The target is ATPase P from Spiroplasma, possibly one domain of it: MTVVKIHVPELTCSSCAMAIEKKLTKIPEIKFQIGIVTRTVKITYDETVLNKETIFQQIKKAGYDFDEVETKQL
The starting design is a nanobody, numbered here sequentially along the chain: QVQLQESGGGLEQPGGSLRLSCATSGVLSSFFSVGWYRQAPGKQRELVATFIVERYIKYADFVEGRFTISRDNAKNTVYLQMNGLRPEDTAVYYCHALEVDLDREEAYNYWGQGTQVTVSS

This is the structural model for those sequences.
Amino acid sequence: MTVVKIHVPELTCSSCAMAIEKKLTKIPEIKFQIGIVTRTVKITYDETVLNKETIFQQIKKAGYDFDEVETKQL
Amino acid sequence: QVQLQESGGGLEQPGGSLRLSCATSGVLSSFFSVGWYRQAPGKQRELVATFIVERYIKYADFVEGRFTISRDNAKNTVYLQMNGLRPEDTAVYYCHALEVDLDREEAYNYWGQGTQVTVSS
Repeated sequence: MTVVKIHVPELTCSSCAMAIEKKLTKIPEIKFQIGIVTRTVKITYDETVLNKETIFQQIKKAGYDFDEVETKQL
Repeated sequence: QVQLQESGGGLEQPGGSLRLSCATSGVLSSFFSVGWYRQAPGKQRELVATFIVERYIKYADFVEGRFTISRDNAKNTVYLQMNGLRPEDTAVYYCHALEVDLDREEAYNYWGQGTQVTVSS
């Protein structure tokens, strides 16, 4: 069980958050939390089922650059 | 504290069927995962089937299409339909749930007491 936190510099509004949310909901095996004030996305996933690159591809498809801040096993 | 209670185990013949139930005191949709593990004597506990984030389902390879996991959200209950039972399916079957608190970045594991499934040889 892993939590990855990313920083999304361009995550400045609710429509930006909705665009990211729309892409992430296409991955049925994750839970996520979007913080507009902090411009962060936290994603939890099972590393035996999928990898974080699959998650990152969806954020890129939403049109946003990001930096991985932290990856933590729970 | 979430409480899990299994039922439906018993003695069956090879090729027979059983349906296991797991009643939870928590809301099923709030779990990151909820499902079934088993442990045979002298073996490690192993995954059988689980929901991941409500709708994704993972089955162990040994299930080979014989078992089906299902749920009733209104009853906060998860089921395992076991068909084509084999002697090697003999084990204690445990309900398991995992909660994840993203704010605190913490995981909480919950286990039932287990229900015995015995398939005669």
All structures and all gains and losses described here are computed estimates, not measurements.

What happens when S30W in CDR1 is combined with D103S in CDR3? This double mutant outperforms the starting design in silico, so it becomes the current lead. In the starting design, S30 makes a backbone H-bond to the target's K31, and W30 keeps it. D103 H-bonds to the target's Q33, and S103 does the same without the negative charge. S29 gains a backbone H-bond to K31, while the binder's K58 loses its packing against V49. Since Q33 is neutral, a small polar serine probably serves it as well as a charged aspartate, but the contacts don't show which mutation helps.

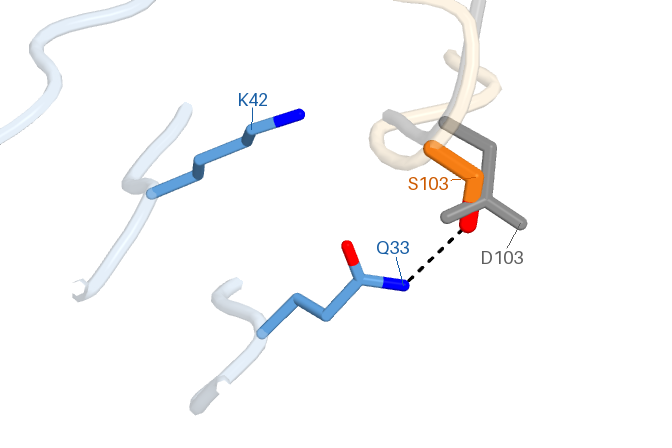
D103S beside the target's Q33 and K42, with the old side chain gray, the new one orange and the target's residues blue. Each close-up shows one of several predicted models, with close polar atoms joined by dashes; some don't hold up in repeat predictions, and the text doesn't count them.

Can the binder take polar side chains at two greasy positions, through F32Q in CDR1 and I52S in CDR2? This mutant underperforms the current lead by a wide margin in silico, and the lead stays. F32 lies against the target's M1, K31, T44 and Y45, and I52 against E29, D46 and V49. The mutant's modelled pose is too uncertain to say what Q32 and S52 touch. Both mutations swap a hydrophobic side chain for a polar one, which likely weakens the packing, though the two effects can't be separated.

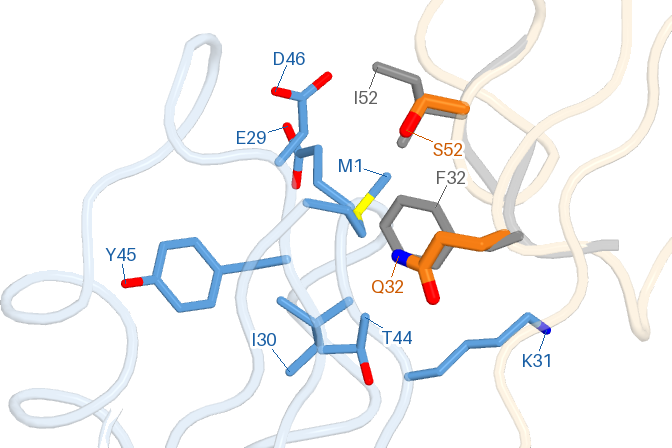
F32Q and I52S near the target's M1, E29, I30, K31, T44, Y45 and D46.

How does the interface respond to R55V in CDR2 together with E106M in CDR3? In silico the pair underperforms the current lead, which is kept. The long side chain of R55 rests on the target's P28, in a loop, whereas V55 has only slight contact with it. At position 106 both the old glutamate and the new methionine merely graze L74. The binder's I52 also loses its packing on D46. Valine is much shorter than arginine, which may explain the weaker hold on P28.

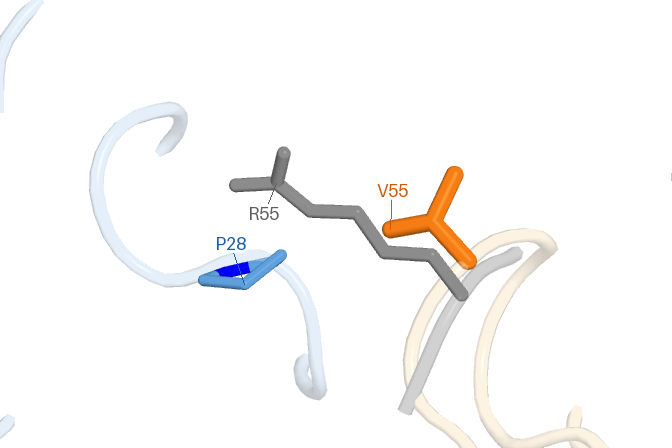
R55V near the target's P28.

What if Y56M in CDR2 is joined by E105P in CDR3? The result underperforms the current lead heavily in silico, so neither mutation is carried forward. Y56 packs on the target's E29 and V49. E105 forms salt bridges with three lysines, K5, K42 and K72, and also packs on K42, despite sitting close to the like-charged E70. No reliable pose emerges for the mutant, so its new contacts are unknown. Proline has no charge to offer the lysines, a likely part of the loss.

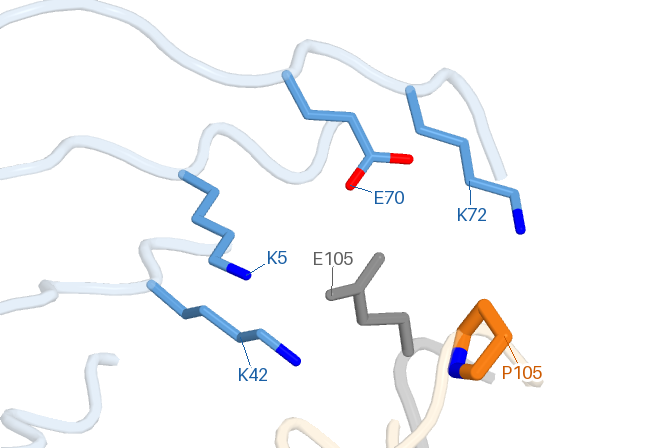
E105P near the target's K5, K42, E70 and K72.

Does the acid at 105 need its full length? The test is E105D, made with E106I beside it in CDR3. This mutant underperforms the current lead by a large margin in silico, and the lead remains. D105 keeps salt bridges with the target's K42 and K72 but loses the one with K5. It also trades packing on K42 for packing on K72, and E70 is still a like-charged neighbor. I106, like E106 before it, makes little contact with L74. Aspartate is shorter than glutamate, so it probably can't serve all three lysines at once.

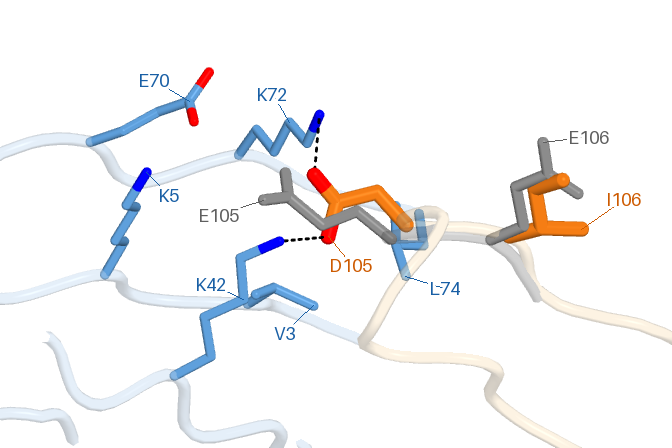
E105D and E106I near the target's V3, K5, K42, E70, K72 and L74.

Is there room for more bulk, with F32W in CDR1 and V100I in CDR3? By prediction there isn't: the mutant underperforms the current lead by far in silico and is set aside. W32 packs on the same target residues as F32 did, namely M1, K31, T44 and Y45. I100 keeps T44 but exchanges M1 for L74. Elsewhere, the binder's I52 loses E29 and D46, and L102 loses T44. The larger side chains may push neighboring parts of the binder out of place, even where their own contacts survive.

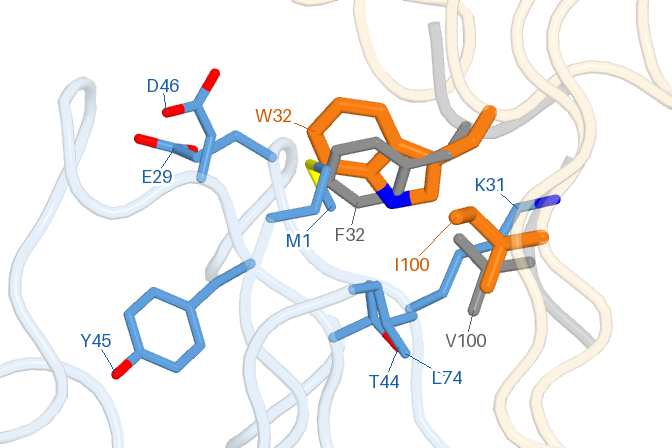
F32W and V100I near the target's M1, E29, K31, T44, Y45, D46 and L74.

What do Y56H in CDR2 and L102M in CDR3 do together? They underperform the current lead badly in silico, and it stays unchanged. H56 gains an H-bond to the target's E29 and still packs on it, but loses V49. L102 packs on V3, F32, Q33 and T44, with a backbone H-bond to K42. M102 keeps that H-bond and touches more residues, adding K31, K42 and I43, yet loses V3. Three other contacts vanish: W30's backbone H-bond to K31, S103's H-bond to Q33 and E105's packing on K42. More contacts at one position evidently don't guarantee a better prediction; flexible methionine may fit less neatly here than leucine.

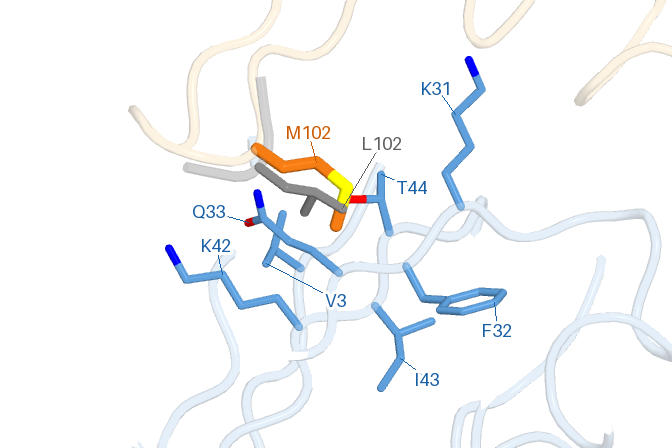
L102M near the target's V3, K31, F32, Q33, K42, I43 and T44.

Could V53T in CDR2 add a useful H-bond while S103D restores the original aspartate in CDR3? The H-bond appears, but the mutant underperforms the current lead by a wide margin in silico. T53 bonds to the backbone of the target's P28 and still packs on E29, I30 and K31, as V53 did. D103 keeps the H-bond to Q33. R55 gains an H-bond to the backbone of T25, and K58 regains V49, but I52 loses D46, V100 loses M1 and L102 loses T44. Lost hydrophobic packing may outweigh the new polar contacts, though which mutation causes it is unclear. The lead stands.

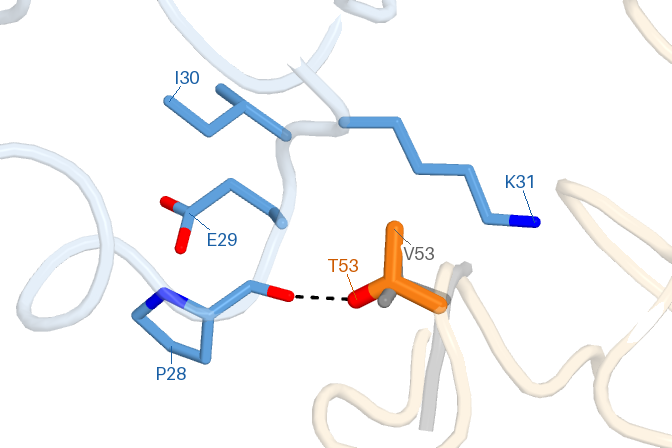
V53T near the target's P28, E29, I30 and K31.

How do S103N and E106R, both in CDR3, fare against the current lead? They underperform it in silico, so S103 and E106 are retained. N103 makes the same H-bond to the target's Q33 that S103 makes, and R106 touches L74 as lightly as E106 does. The modelled contacts therefore don't explain the result. Asparagine is bulkier than serine and arginine reverses a charge, but nothing shows which of these matters.

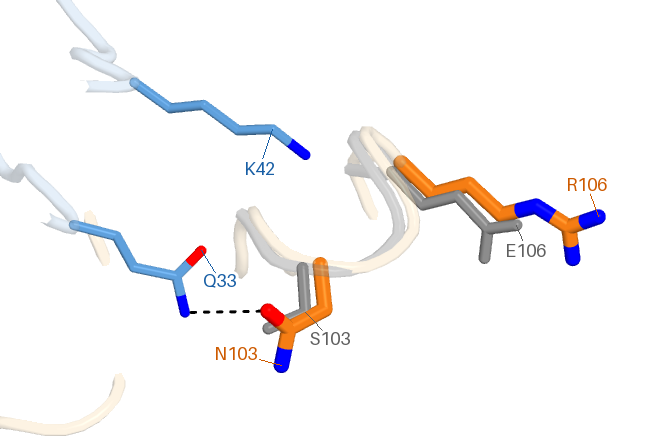
S103N and E106R near the target's Q33 and K42.

What becomes of two more hydrophobic positions under I52T in CDR2 and L98T in CDR3? The mutant greatly underperforms the current lead in silico and is dropped. I52 packs on the target's E29, D46 and V49, while L98 packs on M1. With threonine at both positions the model settles on no trustworthy pose, so the replacement contacts can't be read. Threonine is smaller and more polar than either original, which plausibly costs packing at one site or both.

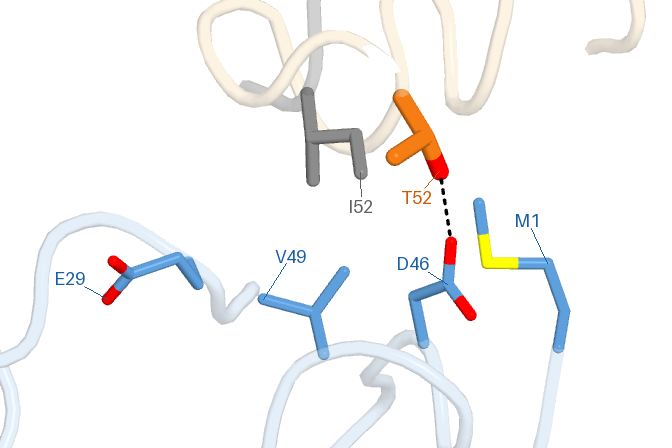
I52T near the target's M1, E29, D46 and V49.

Will a trimmed side chain do at 102, with L102V in CDR3 alongside Y56P in CDR2? In silico this pair falls far short, underperforming the current lead, which is kept. L102 reaches the target's V3, F32, Q33 and T44, and Y56 covers E29 and V49. The mutant's pose is poorly determined, leaving the fate of those contacts open. Valine is still hydrophobic but shorter than leucine, and proline lacks tyrosine's aromatic ring, so both changes could reduce packing.

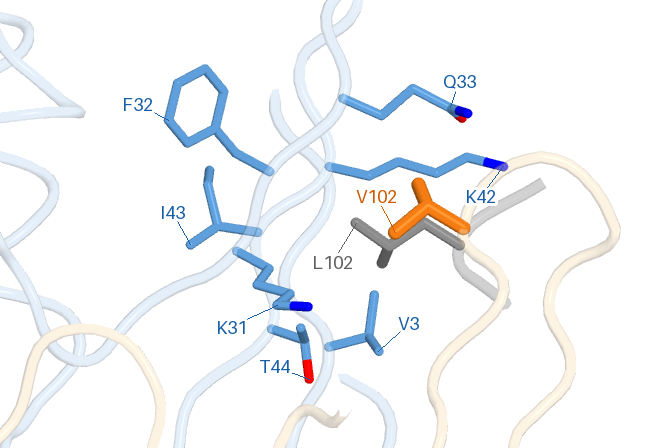
L102V, laid onto the earlier design's pose, near the target's V3, K31, F32, Q33, K42, I43 and T44.

What follows from shrinking one side chain and enlarging another, with Y56S in CDR2 and L98Y in CDR3? The mutant underperforms the current lead in silico, and the lead is unchanged. S56 still packs on the target's E29 but loses V49. Y98 stays on M1 and adds an H-bond to the backbone of L74. V100 moves from M1 to L74, and W30 loses its backbone H-bond to K31. Serine is too small to replace the tyrosine's broad ring, a probable cost that the gain at 98 doesn't offset.

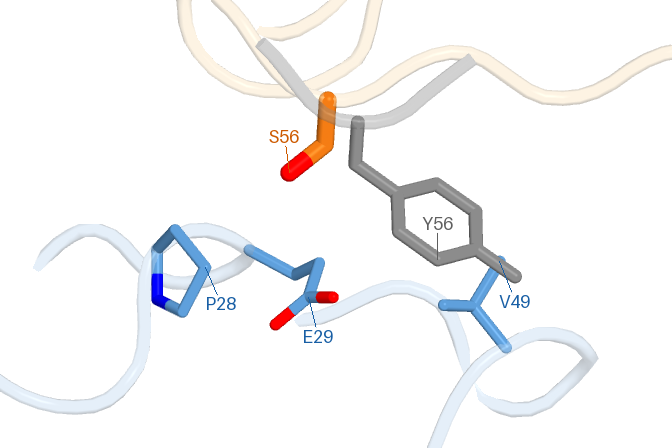
Y56S near the target's P28, E29 and V49.

Is a hydroxyl tolerated at the center of the interface, through F32Y in CDR1 and L102T in CDR3? This mutant underperforms the current lead by a large margin in silico. F32 packs on the target's M1, K31, T44 and Y45, and L102 on V3, F32, Q33 and T44. No dependable pose is available to show what Y32 and T102 do instead. F32Y keeps the aromatic ring, whereas L102T gives up size and greasiness; the latter may well hurt, but the pair can't be split. F32 and L102 both stay.

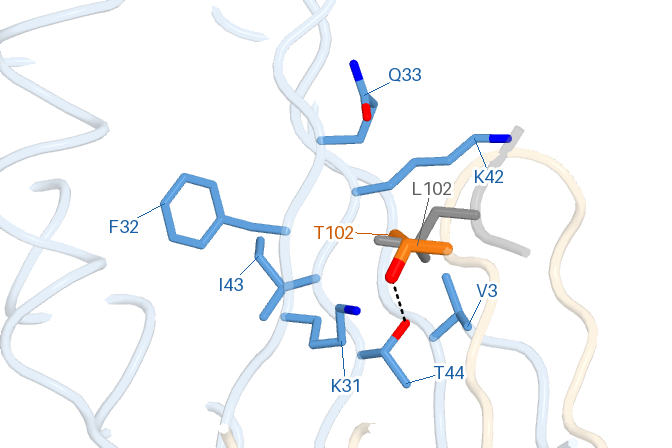
L102T near the target's V3, K31, F32, Q33, K42, I43 and T44.

How does positive charge suit CDR1, when F32R is paired with the conservative R55K in CDR2? It underperforms the current lead severely in silico, and neither mutation is kept. F32 shares its patch with the target's K31, and R55 packs on P28. The model gives no firm pose for the mutant, so its contacts remain unknown. Arginine at 32 would put a positive charge near the positive K31, an unfavorable pairing that may contribute.

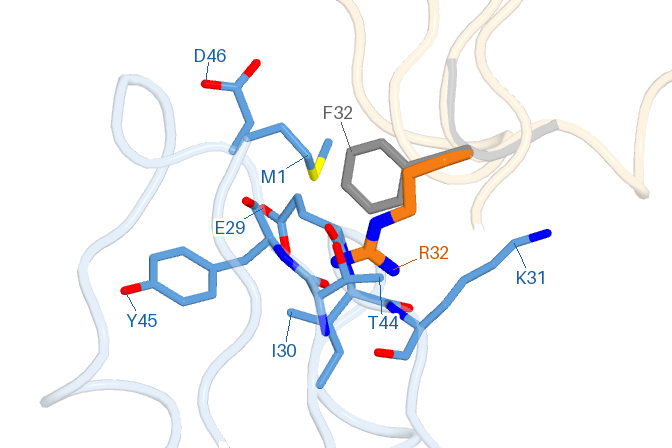
F32R, laid onto the earlier design's pose, near the target's M1, E29, I30, K31, T44, Y45 and D46.

What if both positions stay hydrophobic, with F32M in CDR1 and Y56F in CDR2? This mutant outperforms the current lead in silico and replaces it. M32 packs on the same target residues as F32 did: M1, K31, T44 and Y45. F56 likewise keeps E29 and V49, without tyrosine's hydroxyl. K58 gains a salt bridge with D46, and V100 gains L74 but loses M1. W30 loses its backbone H-bond to K31, and I52 its packing on D46. The new salt bridge pairs opposite charges and may help, but credit can't be divided between the two mutations.

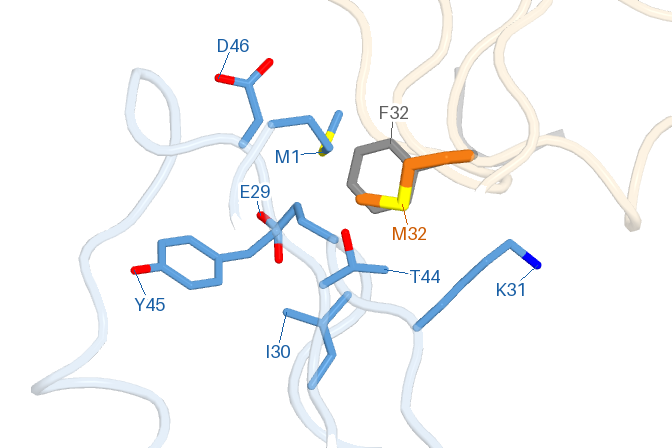
F32M near the target's M1, E29, I30, K31, T44, Y45 and D46.

Can CDR2 be made greasier still, using I52L and V53I? In silico the mutant underperforms the current lead, which holds its place. In this lead I52 only skims the target's E29 and D46; L52 packs on D46 and V49. I53 retains V53's contacts with E29, I30 and K31. L102 also gains K31, but S29 loses its backbone H-bond to K31, and M32 loses Y45. The added bulk may disturb CDR1 slightly, though that is a tentative reading.

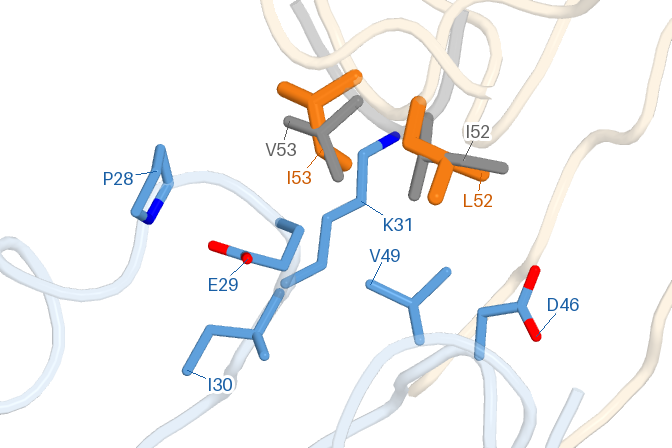
V53I and I52L near the target's P28, E29, I30, K31, D46 and V49.

Does a lysine facing E29 help, as in F56K, here combined with A107M in CDR3? The mutant underperforms the current lead by a wide margin in silico, despite forming a salt bridge with the target's E29. K56 also still packs on E29 and V49, and M107 packs on L74 as A107 did. What disappears is K58's salt bridge with D46. One charge pair thus replaces another while the aromatic ring is lost, a plausible but unproven reason. F56 and A107 remain.

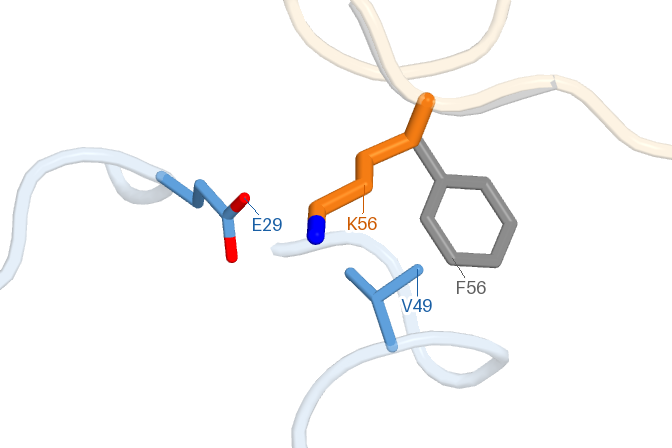
F56K near the target's E29 and V49, with the old binder laid onto the new pose.

Can tyrosine stand in for charged side chains, at K58Y in CDR2 and E105Y in CDR3? The pair underperforms the current lead very clearly in silico. K58 forms a salt bridge with the target's D46, H-bonds to T48 and packs on V49. E105 forms salt bridges with K42 and K72 and packs on both, with E70 close by. The mutant's pose can't be trusted, so its contacts go unread. Tyrosine is normally uncharged and can't replace either set of salt bridges, which probably matters. Both charged residues stay.

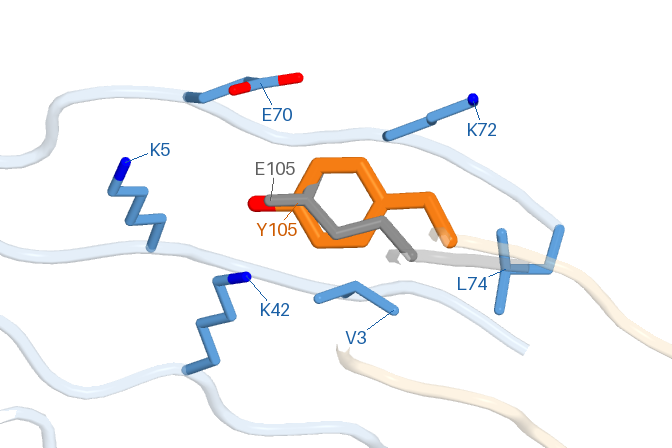
E105Y near the target's V3, K5, K42, E70, K72 and L74.

And what do F56Y in CDR2 and L102S in CDR3 do to the current lead? The mutant underperforms it by far in silico. Y56 packs on the target's E29 and V49 just as F56 does. S102 keeps the backbone H-bond to K42 and gains an H-bond to Q33, but loses L102's packing on V3, F32, Q33, K42 and T44. S103's H-bond to Q33, K58's salt bridge with D46 and E105's packing on K42 also go. Small, polar serine can't fill leucine's hydrophobic role, the likeliest reason for much of the loss.

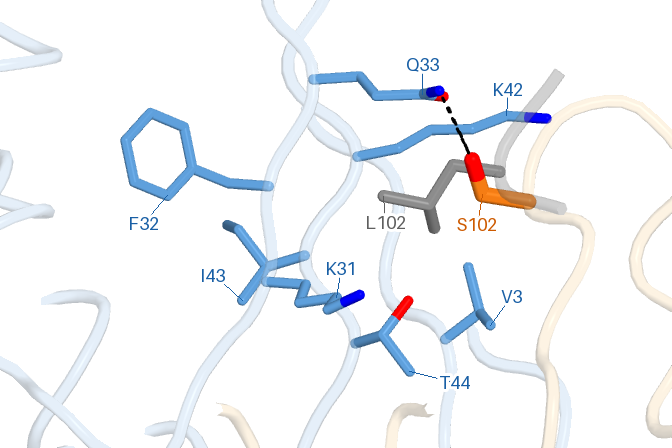
L102S near the target's V3, K31, F32, Q33, K42, I43 and T44.

Which design is best overall? It is the lead carrying S30W, F32M, Y56F and D103S, predicted to be far better than the starting design: QVQLQESGGGLEQPGGSLRLSCATSGVLSWFMSVGWYRQAPGKQRELVATFIVERFIKYADFVEGRFTISRDNAKNTVYLQMNGLRPEDTAVYYCHALEVDLSREEAYNYWGQGTQVTVSS

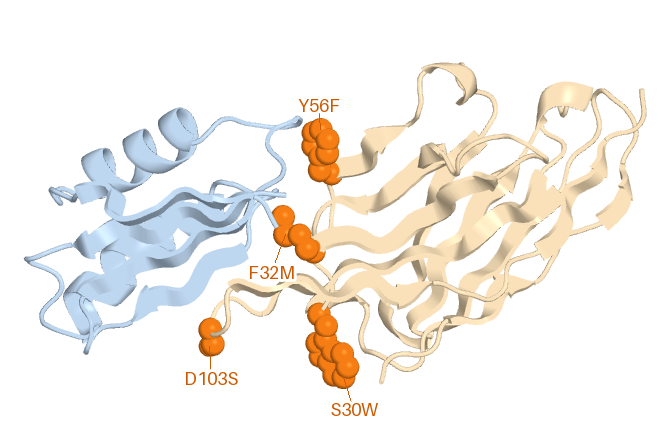
The whole final complex, with the target pale blue, the binder pale orange, and the side chains that differ from the start shown as orange spheres.

So what does this target want from a binder? The predictions favor a hydrophobic core flanked by well-placed charges. At 102, leucine reaches the target's V3, F32, Q33, K42 and T44; methionine, valine, threonine and serine all appear in underperforming mutants. At 32, methionine is favored on M1, K31, T44 and Y45, after phenylalanine; glutamine, arginine, tyrosine and tryptophan all fall in poor pairs. Position 56 favors an aromatic ring over E29 and V49, with phenylalanine in the best design, and small, polar or charged substitutes are best avoided.

Charge matters at the edges. Glutamate at 105 suits K42 and K72, and neither a shorter acid nor an uncharged residue does well there. Lysine at 58 suits D46 and T48. A small serine at 103 is enough for Q33. Around these, I52, V53, L98 and V100 are best left as modest hydrophobic side chains, and R55 and A107 as they are. Every mutant here changes two positions at once, so each of these lessons is a lean, not a proof. The broadest one is that an extra contact, even a new H-bond or salt bridge, is no bargain if the surrounding packing suffers.